The target is the head-tail adaptor protein from Ruminococcus albus, and the binder is a 94-residue minibinder.

Target sequence: MIDIATLNQRIEIQQLTSDKDDRGNPEQVWTTICKRWASANVTGTAFYDARQELVKAQVEFVMRYNKQLAMIDTTKYRIIWKGDIYHILFVDNYKGLNEQLNITAVCFDQNNSLK

Starting binder sequence: SLDPADEALDIFDVFENYVDPNSKYGKKVKRKKKEAQKLYDEAIDAKEKGKSDSIIENKKRRILKIVKDVLDFARKYLPEEIYKEIKEFIKENQ

In silico complex, binder last:
Amino acid sequence: MIDIATLNQRIEIQQLTSDKDDRGNPEQVWTTICKRWASANVTGTAFYDARQELVKAQVEFVMRYNKQLAMIDTTKYRIIWKGDIYHILFVDNYKGLNEQLNITAVCFDQNNSLK
Amino acid sequence: SLDPADEALDIFDVFENYVDPNSKYGKKVKRKKKEAQKLYDEAIDAKEKGKSDSIIENKKRRILKIVKDVLDFARKYLPEEIYKEIKEFIKENQ
């Protein structure tokens, strides 16, 4: 199916991986696994989520289907867009056609920006 | 890895956002997208059949070459930010 969105944004997909620091202690590290072209449709701004955390923005990212991304554990993956961290809420295989992914993600306040 | 080839296929959709599909160049983009898609499908098939990495890498390089060739004639239609992102992608995957 032809994509219904304009792919004009470049995003990074990061995966949370386990690694060891210089002393051999376990640590969690976010690693960029790929970059994708996507549309970014802001669906909400400046509201509180169910946990009463201030959401800076909620964005629907639309991109070409990718099997790995369609099947991710959303607690282990995140999106970086325009220097902000977007936490993935869910991934939708649009109409189940394996053609388009719609990923809903949220950016919280300043504490979720990349350092 | 075939991740760069997959991202390259995204770029043909980006070109189609900015180049009039009924124009001479829009029709050329569509043909080149089909060529790139065919190469990608062949690379996936080769990988699934356990063919050599050199065969798969050759198809990946040909897809990237098509992206570069299309960029040359589509440049004037692209916003500068989009053009720079595509050039960076090509540089990263040479």
């Amino acid at each position: 199916m032809i994509d219904i969105a304009t792919l004009n944004q470049r995003i990074e997909i990061q995966q949370l991986t386990s690694d060891k620091d210089d002393r051999g202690n376990p640590e969690q590290v976010w690693t960029t696994i790929c970059k994708r072209w996507a549309s970014a449709n802001v669906t909400g701004t400046a509201f509180y989520d169910a946990r009463q955390e201030l959401v800076k923005a909620q964005v629907e990212f639309v991109m070409r289907y990718n099997k790995q991304l369609a099947m991710i554990d959303t607690t282990k993956y995140r999106i970086i867009w325009k220097g902000d961290i977007y936490h993935i809420l869910f991934v939708d295989n649009y109409k189940g056609l394996n053609e388009q992914l719609n990923i809903t993600a949220v950016c919280f306040d300043q504490n979720n920006s990349l350092k | 890895s075939l991740d760069p080839a997959d991202e390259a296929l995204d770029i043909f959709d980006v070109f189609e956002n900015y180049v009039d599909p009924n124009s001479k160049y829009g029709k050329k983009v569509k043909r080149k997208k089909k060529e790139a898609q065919k190469l990608y499908d062949e690379a996936i098939d080769a990988k699934e059949k356990g063919k050599s990495d050199s065969i798969i890498e050759n198809k990946k390089r040909r897809i990237l070459k098509i992206v570069k060739d299309v960029l040359d004639f589509a440049r004037k239609y692209l916003p500068e930010e989009i053009y720079k992102e595509i050039k960076e992608f090509i540089k990263e995957n040479q």

All structures and binding effects described here were computed; none were measured.

The first candidate carried p.Asp6Lys, near the start of the binder's helix 1. Predicted binding was reduced, so the starting design remained the current lead. In that lead, Asp6 formed a salt bridge with target Arg64 and a hydrogen bond with target Asn66, while its backbone also hydrogen-bonded to Arg64. With lysine there, the model no longer settled on a reliable placement of the binder, so no new contacts can be read. The likely problem is charge: lysine and Arg64 are both positive and should repel each other.

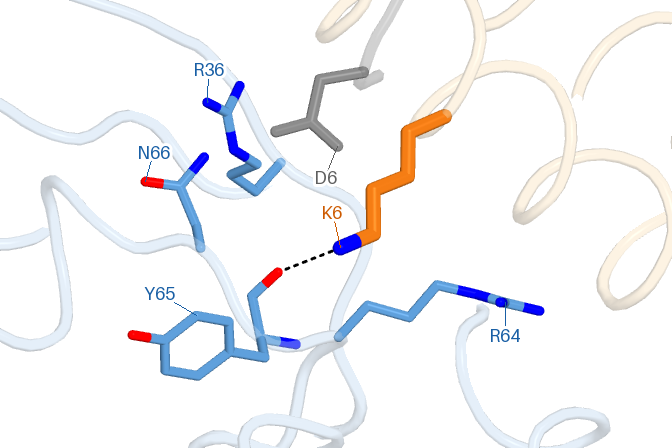
Close-up of p.Asp6Lys, old side chain in gray and new one in orange, with target residues Arg36, Arg64, Tyr65 and Asn66 in blue. These views use one predicted model apiece and draw its polar contacts as dashes; the description keeps to bonds found in a majority of the models.

Next came p.Asn17Lys, further along helix 1. Predicted affinity fell, and the current lead did not change. Asn17 had rested against target Thr6, and its side chain had hydrogen-bonded to the backbone of target Leu7. The lysine version gave no dependable pose, so the fate of those two contacts is unclear. One plausible reason is that lysine put a full positive charge where a neutral amide had been sitting among uncharged neighbors.

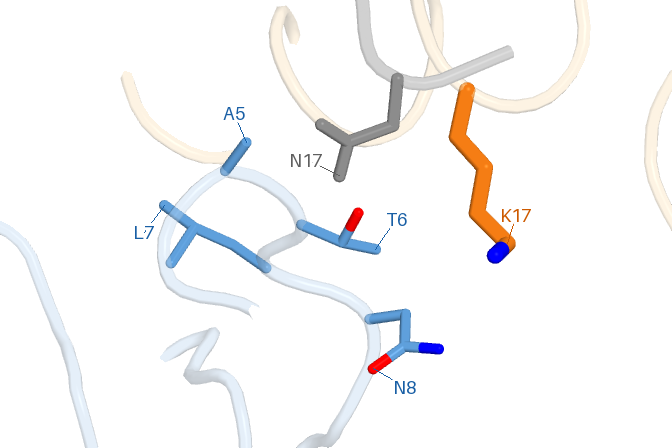
Close-up of p.Asn17Lys with target residues Ala5, Thr6, Leu7 and Asn8.

The third candidate was p.Asp10Trp, also on helix 1. It was predicted to bind less well than the current lead and was not carried forward. Asp10 had been doing several jobs at once: salt bridges with target Arg36 and Arg64, a side-chain hydrogen bond to the backbone of target Trp37, and contact with the Trp37 ring. Tryptophan is large and aromatic but has no negative charge to offer two arginines, which probably explains the loss. The predicted complex was too uncertain to show what the new ring touched.

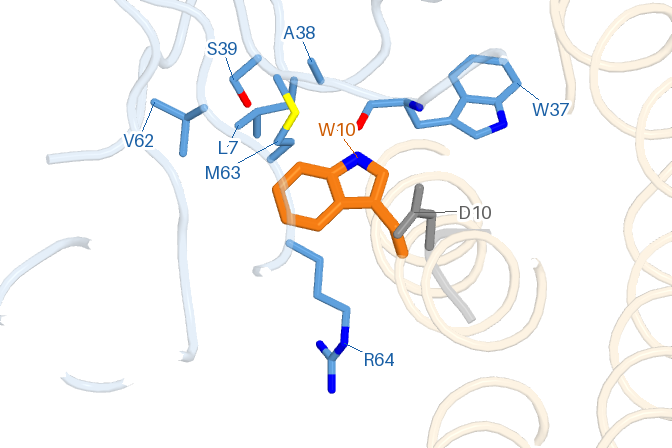
Close-up of p.Asp10Trp with target residues Leu7, Trp37, Ala38, Ser39, Val62, Met63 and Arg64.

Then p.Val14Tyr was tried, one helical turn beyond position 10. Predicted affinity fell by a large margin, and the current lead stood. Val14 was a small hydrophobic side chain touching target Leu7 and Trp37. Tyrosine is also able to contact such residues, but it is much bulkier, and the likeliest explanation is that the space beside Leu7 and Trp37 could not take the extra size. No trustworthy arrangement of the complex came out of the modelling.

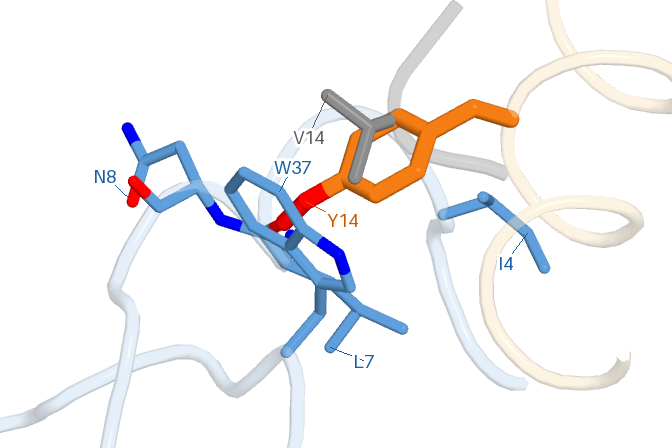
Close-up of p.Val14Tyr with target residues Ile4, Leu7, Asn8 and Trp37.

Position 10 came up again with p.Asp10Tyr. Predicted binding was strongly reduced, and aspartate stayed in the current lead. The contacts at stake were the same: the salt bridges with target Arg36 and Arg64, plus the hydrogen bond and contact with Trp37. Tyrosine has a polar hydroxyl but is normally uncharged, so it could not replace those salt bridges. As with tryptophan, the model offered no firm pose, and the missing negative charge is the simplest inference.

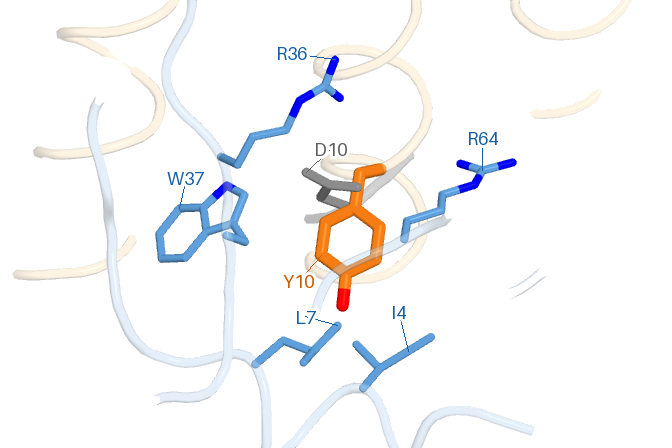
Close-up of p.Asp10Tyr with target residues Ile4, Leu7, Arg36, Trp37 and Arg64.

The sixth candidate, p.Lys28Arg, changed a residue on helix 2. Predicted binding was essentially unchanged, and the current lead was kept. Lys28 had no lasting contact with the target, and neither did the arginine that replaced it. The swap also preserved the positive charge. A conservative change away from the interface would be expected to matter little, and that fits this result.

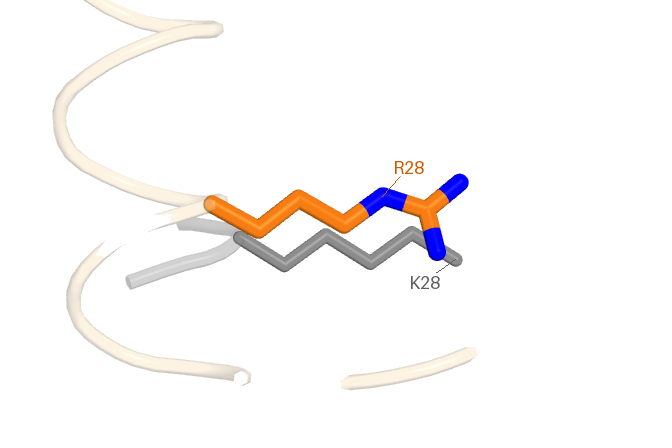
Close-up of p.Lys28Arg, with no target residue close enough to be drawn.

With p.Glu7Val, attention returned to helix 1. The predicted affinity dropped, and the current lead was retained. Glu7 had formed a salt bridge with target Arg10 and lain against target Lys35, so its negative charge sat near two positive residues. Valine is shorter and uncharged, and losing that attraction probably accounts for the decline. The binder's position could not be modelled with confidence, so any contacts made by valine remain unknown.

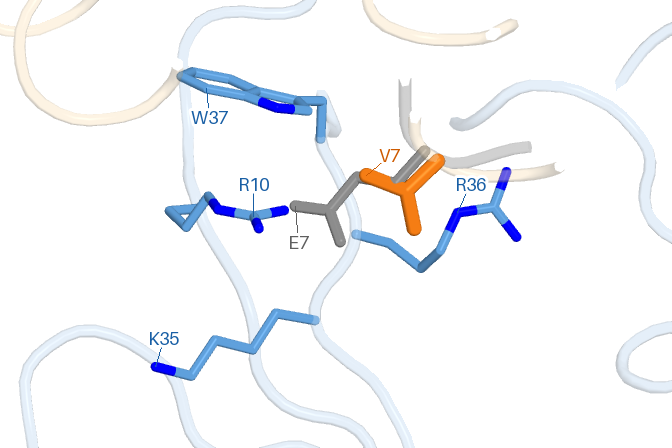
Close-up of p.Glu7Val with target residues Arg10, Lys35, Arg36 and Trp37.

A longer hydrophobic side chain was tested at the same place with p.Glu7Met. This too was predicted to bind less well, leaving the current lead as it was. Methionine is closer to glutamate in length than valine is, yet it still cannot form the salt bridge with target Arg10. That points to charge, more than reach, as the important feature of Glu7, although the uncertain pose limits how far the comparison can be pushed.

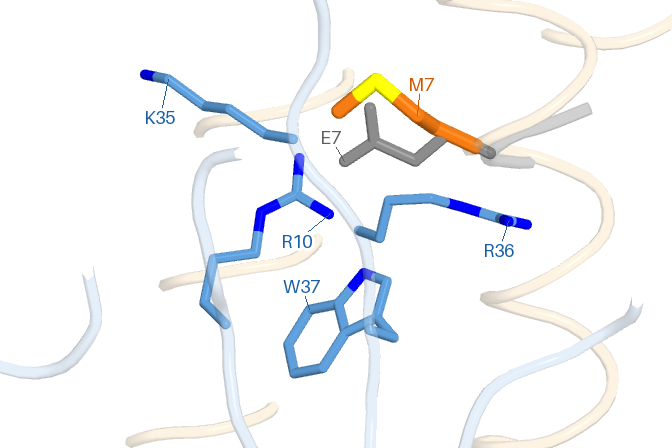
Close-up of p.Glu7Met with target residues Arg10, Lys35, Arg36 and Trp37.

The ninth candidate was p.Glu88Lys, on helix 4. Its predicted binding was about level with the current lead, so the mutation was not adopted. Glu88 had no steady partner on the target. The new lysine ended up near target Lys35, a pairing of like charges, and the binder's Glu92 lost its salt bridge with that same Lys35. Both changes look unfavorable on paper, so the contacts do not explain why the prediction held steady.

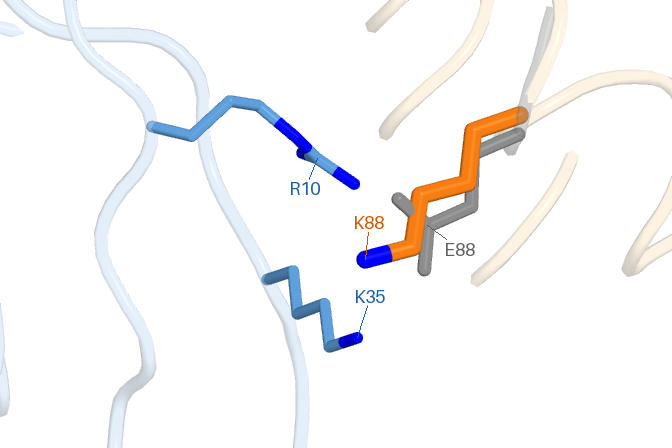
Close-up of p.Glu88Lys with target residues Arg10 and Lys35.

The next candidate, p.Glu7Lys, reversed the charge at position 7. Predicted binding was greatly reduced, and glutamate remained in the current lead. Where Glu7 had attracted target Arg10 and sat beside Lys35, lysine brought a third positive charge to the group. Repulsion is the natural inference, and it agrees with the poorer predictions for the uncharged valine and methionine. Here again, no reliable pose was obtained.

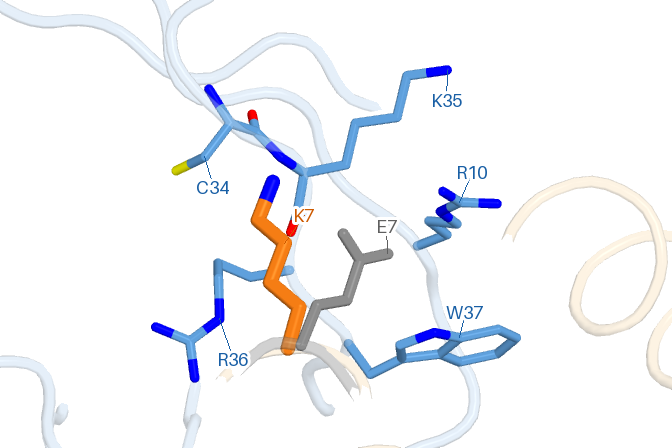
Close-up of p.Glu7Lys, the variant laid onto the earlier design's pose, with target residues Arg10, Cys34, Lys35, Arg36 and Trp37.

Arginine followed at the same position, as p.Glu7Arg. Predicted affinity fell, though by less than with lysine, and the current lead was unchanged. The chemistry is similar: a positive side chain replaced the negative one that had bridged to target Arg10 and rested on Lys35. Like charges again offer a reasonable explanation for the drop. Without a dependable pose, there is no sound basis for saying why arginine fared less badly than lysine.

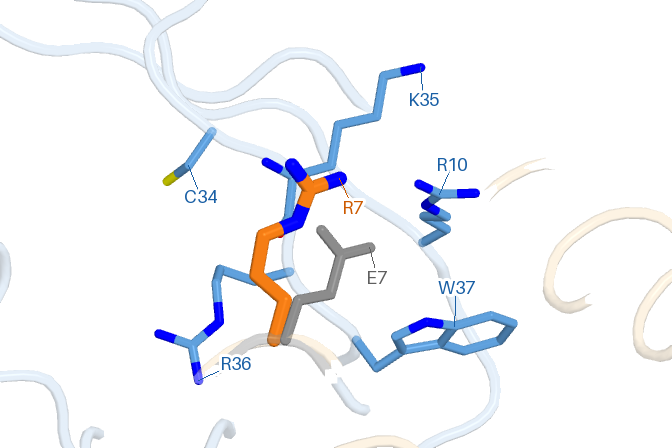
Close-up of p.Glu7Arg, the variant laid onto the earlier design's pose, with target residues Arg10, Cys34, Lys35, Arg36 and Trp37.

The twelfth candidate was p.Asp10Met. It had reduced predicted binding, and the current lead kept its aspartate. Methionine is flexible and hydrophobic, so it might in principle lie against target Trp37, but it cannot form salt bridges with Arg36 and Arg64. Tryptophan, tyrosine and methionine differ in shape and share the absence of a negative charge, which makes that the most economical reason for all three results. The modelled pose was not firm enough to say more.

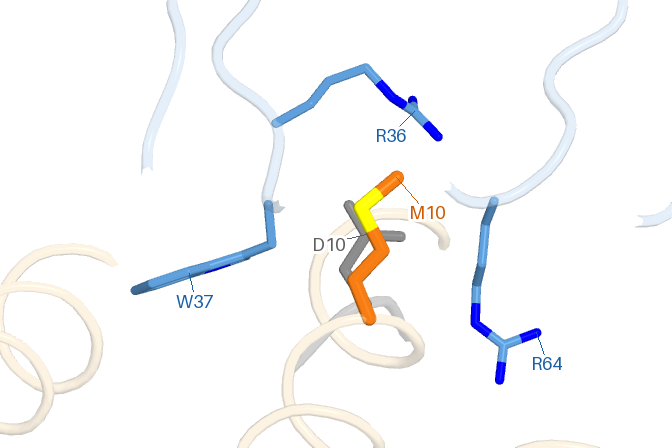
Close-up of p.Asp10Met with target residues Arg36, Trp37 and Arg64.

Position 17 was revisited with p.Asn17Gln. Predicted binding was improved by a large margin, and this candidate became the current lead. Glutamine kept the contact with target Thr6 and the side-chain hydrogen bond to the backbone of Leu7, and added contact with Leu7 itself. Elsewhere, the binder's Asp3 now touched target Cys34, while Glu7 gained a hydrogen bond and contact with Trp37. Glutamine has the same amide group as asparagine on a longer side chain, which probably helped it cover Leu7. The earlier lysine was also longer, so length alone was not enough; a neutral amide seems to suit this spot better than a positive charge.

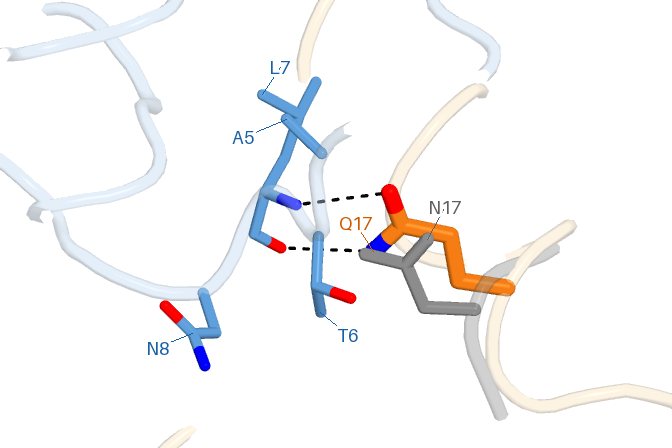
Close-up of p.Asn17Gln with target residues Ala5, Thr6, Leu7 and Asn8.

The following candidate added p.Asp3Asn, in the loop before helix 1, to the Gln17 background. Predicted affinity rose again, by a clear but smaller step, and the current lead now carried both mutations. Asp3 had only touched target Cys34; the side chain of Asn3 instead hydrogen-bonded to the backbone of target Ile33. Nearby, the binder's Ser1 gained a hydrogen bond to target Gln68. Asp6 came to rest against Arg36 but gave up its salt bridge with that residue and its hydrogen bond to Asn66. The new polar contacts may have outweighed those losses.

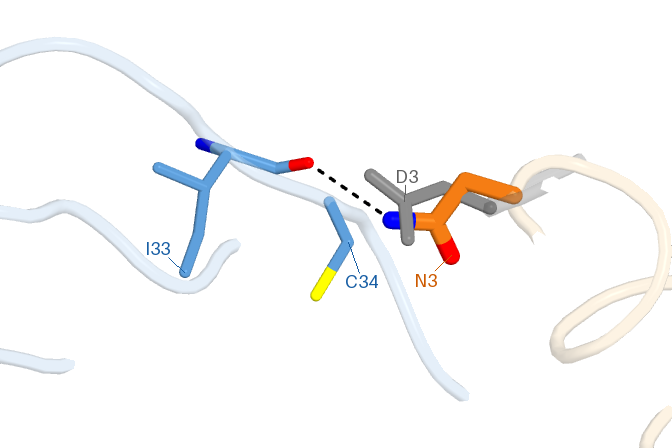
Close-up of p.Asp3Asn with target residues Ile33 and Cys34.

On helix 4, p.Glu92Val came next. Predicted binding was reduced sharply, and the current lead kept Glu92. In that lead, Glu92 formed salt bridges with target Arg10 and Lys35, whereas valine had no lasting contact with the target. Asp6 regained its hydrogen bond to Asn66 and Gln17 gained one to the backbone of Ala5, but Ser1 lost its bond to Gln68. The loss of a negative charge facing two positive residues is the likeliest cause.

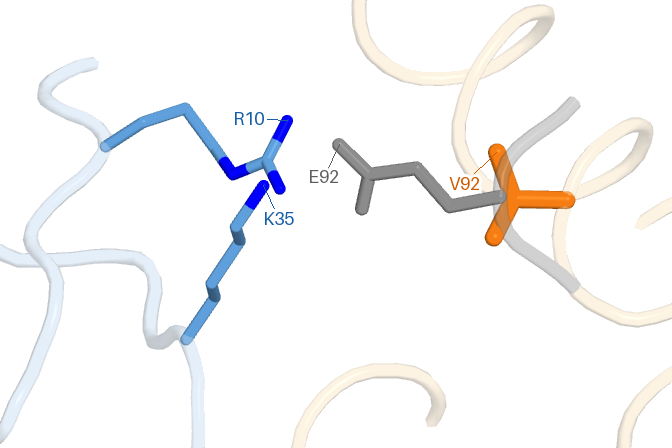
Close-up of p.Glu92Val with target residues Arg10 and Lys35.

The sixteenth candidate, p.Asp13Leu, altered the middle of the helix 1 face. Predicted binding stayed about the same, so the mutation was not carried forward. Asp13 had touched target Leu7 and formed a salt bridge with Arg64. Leucine gave up the salt bridge but lay against both Leu7 and Arg64, while the binder's Asp6 picked up a salt bridge with Arg64. Greater hydrophobic contact and that replacement salt bridge may together have offset the lost charge.

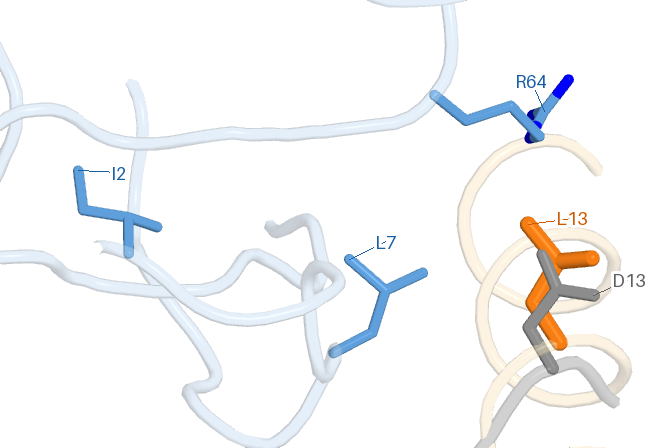
Close-up of p.Asp13Leu with target residues Ile2, Leu7 and Arg64.

Another test of position 10 was p.Asp10Ser. Predicted affinity fell steeply, and the current lead still held aspartate. The small, neutral serine touched target Arg64 but lost the salt bridges with Arg36 and Arg64, as well as the hydrogen bond to the backbone of Trp37. The loop contacts also suffered: Ser1 let go of Gln68 and Asn3 of the Ile33 backbone. Leu2 touching Cys34 and Asp6 bonding to Asn66 were apparently insufficient compensation. Since serine is not bulky, excess size cannot be the general problem here; lack of charge fits every substitution tried.

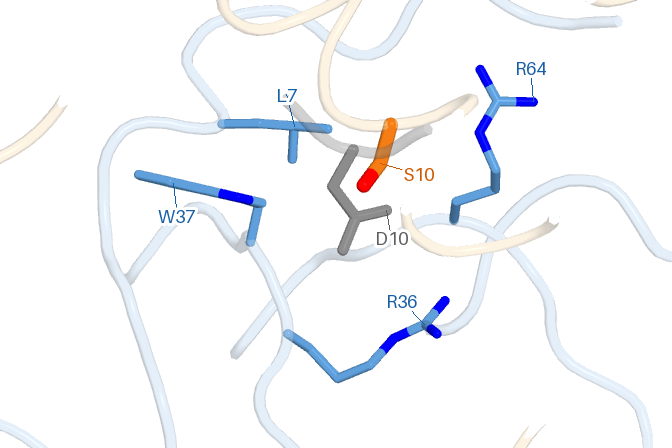
Close-up of p.Asp10Ser with target residues Leu7, Arg36, Trp37 and Arg64.

Then p.Glu7Asn gave position 7 a polar but neutral side chain. Predicted binding was much reduced, and the current lead was kept. Asparagine hydrogen-bonded to target Arg10 and to the backbone of Lys35, but the salt bridge with Arg10 and the contacts with Trp37 were gone. Ser1 and Asn3 lost their hydrogen bonds to the target as well, although Asp6 gained one to Asn66. Hydrogen bonding at position 7 evidently did not make up for the missing negative charge in this prediction.

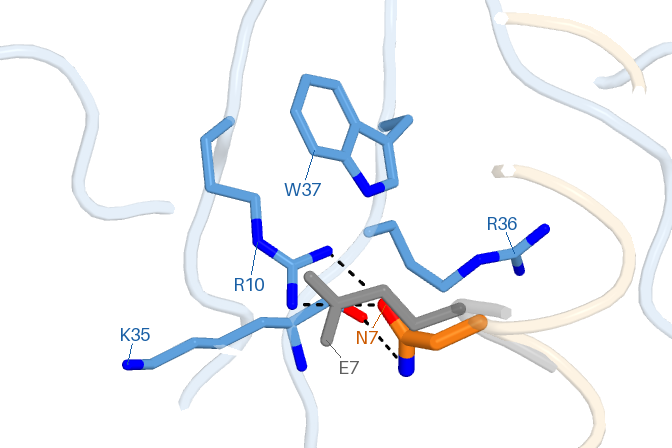
Close-up of p.Glu7Asn with target residues Arg10, Lys35, Arg36 and Trp37.

Candidate nineteen was p.Asp13Asn. It was predicted to bind far less well, and the current lead stayed in place. Asparagine still touched target Leu7 but lost the salt bridge with Arg64. Asp6 gained a salt bridge with Arg64 and a hydrogen bond to Asn66, while Ser1 lost Gln68 and Glu7 lost its hydrogen bond to Trp37. Missing charge cannot be the whole story, because leucine lacked it too and held level. Perhaps asparagine, being polar and neutral, supplied neither the salt bridge nor leucine's hydrophobic contact.

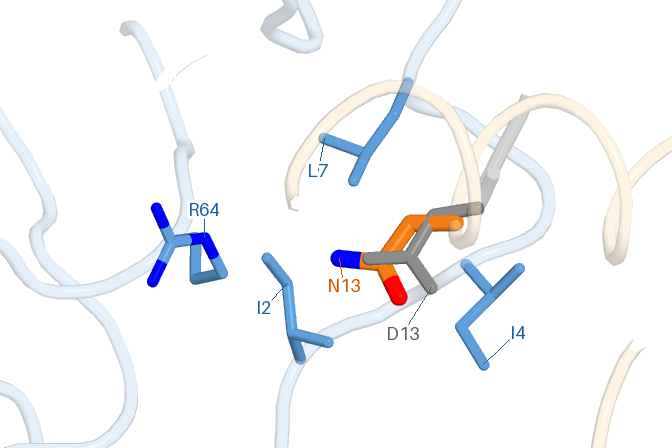
Close-up of p.Asp13Asn with target residues Ile2, Ile4, Leu7 and Arg64.

The best design overall was therefore the starting binder with p.Asp3Asn + p.Asn17Gln, predicted to bind far better than the start.

Final binder sequence: SLNPADEALDIFDVFEQYVDPNSKYGKKVKRKKKEAQKLYDEAIDAKEKGKSDSIIENKKRRILKIVKDVLDFARKYLPEEIYKEIKEFIKENQ

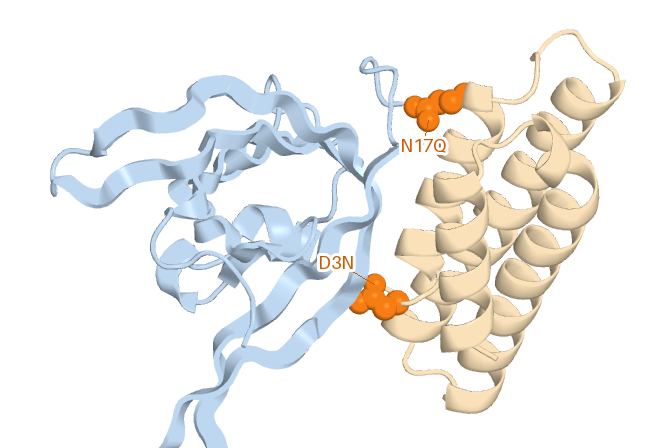
The whole final complex, with the target in pale blue, the binder in pale orange and the side chains that differ from the start as orange spheres.

What this target appears to want is a negatively charged binder face for its basic patch, with modest hydrophobic contacts around Leu7 and Trp37. The predictions favor keeping glutamate at position 7, facing Arg10 and Lys35, and aspartate at position 10, facing Arg36 and Arg64. Every replacement tried at either position was predicted to be worse, whether hydrophobic, polar or, at position 7, positive. Asp6 and Glu92 also look worth keeping, though each rests on a single substitution.

Position 17 favors a neutral amide long enough to reach Leu7: glutamine did much better than asparagine, and lysine did worse. In the loop, asparagine at position 3 was favored over aspartate, with its hydrogen bond to the Ile33 backbone as a plausible reason. Position 13 is less clear-cut, since aspartate and leucine came out level while asparagine was much poorer.

Val14 touches Leu7 and Trp37, and the tyrosine result advises against much more bulk there. Ile11, Ile82 and Ile86 also contact Trp37, and Glu85 forms a salt bridge with Arg10, but none of these was varied, so their importance is inferred only from the modelled contacts. Positions 28 and 88 tolerated their single changes and offer little evidence of a route to improvement.

The main things to avoid are positive or neutral side chains in place of the acids at positions 7 and 10, and added bulk at position 14. A new hydrogen bond is not proof of progress either: Asp6 regained its bond to Asn66 in several candidates with much poorer predictions. Whether any of these designs binds in reality remains unknown.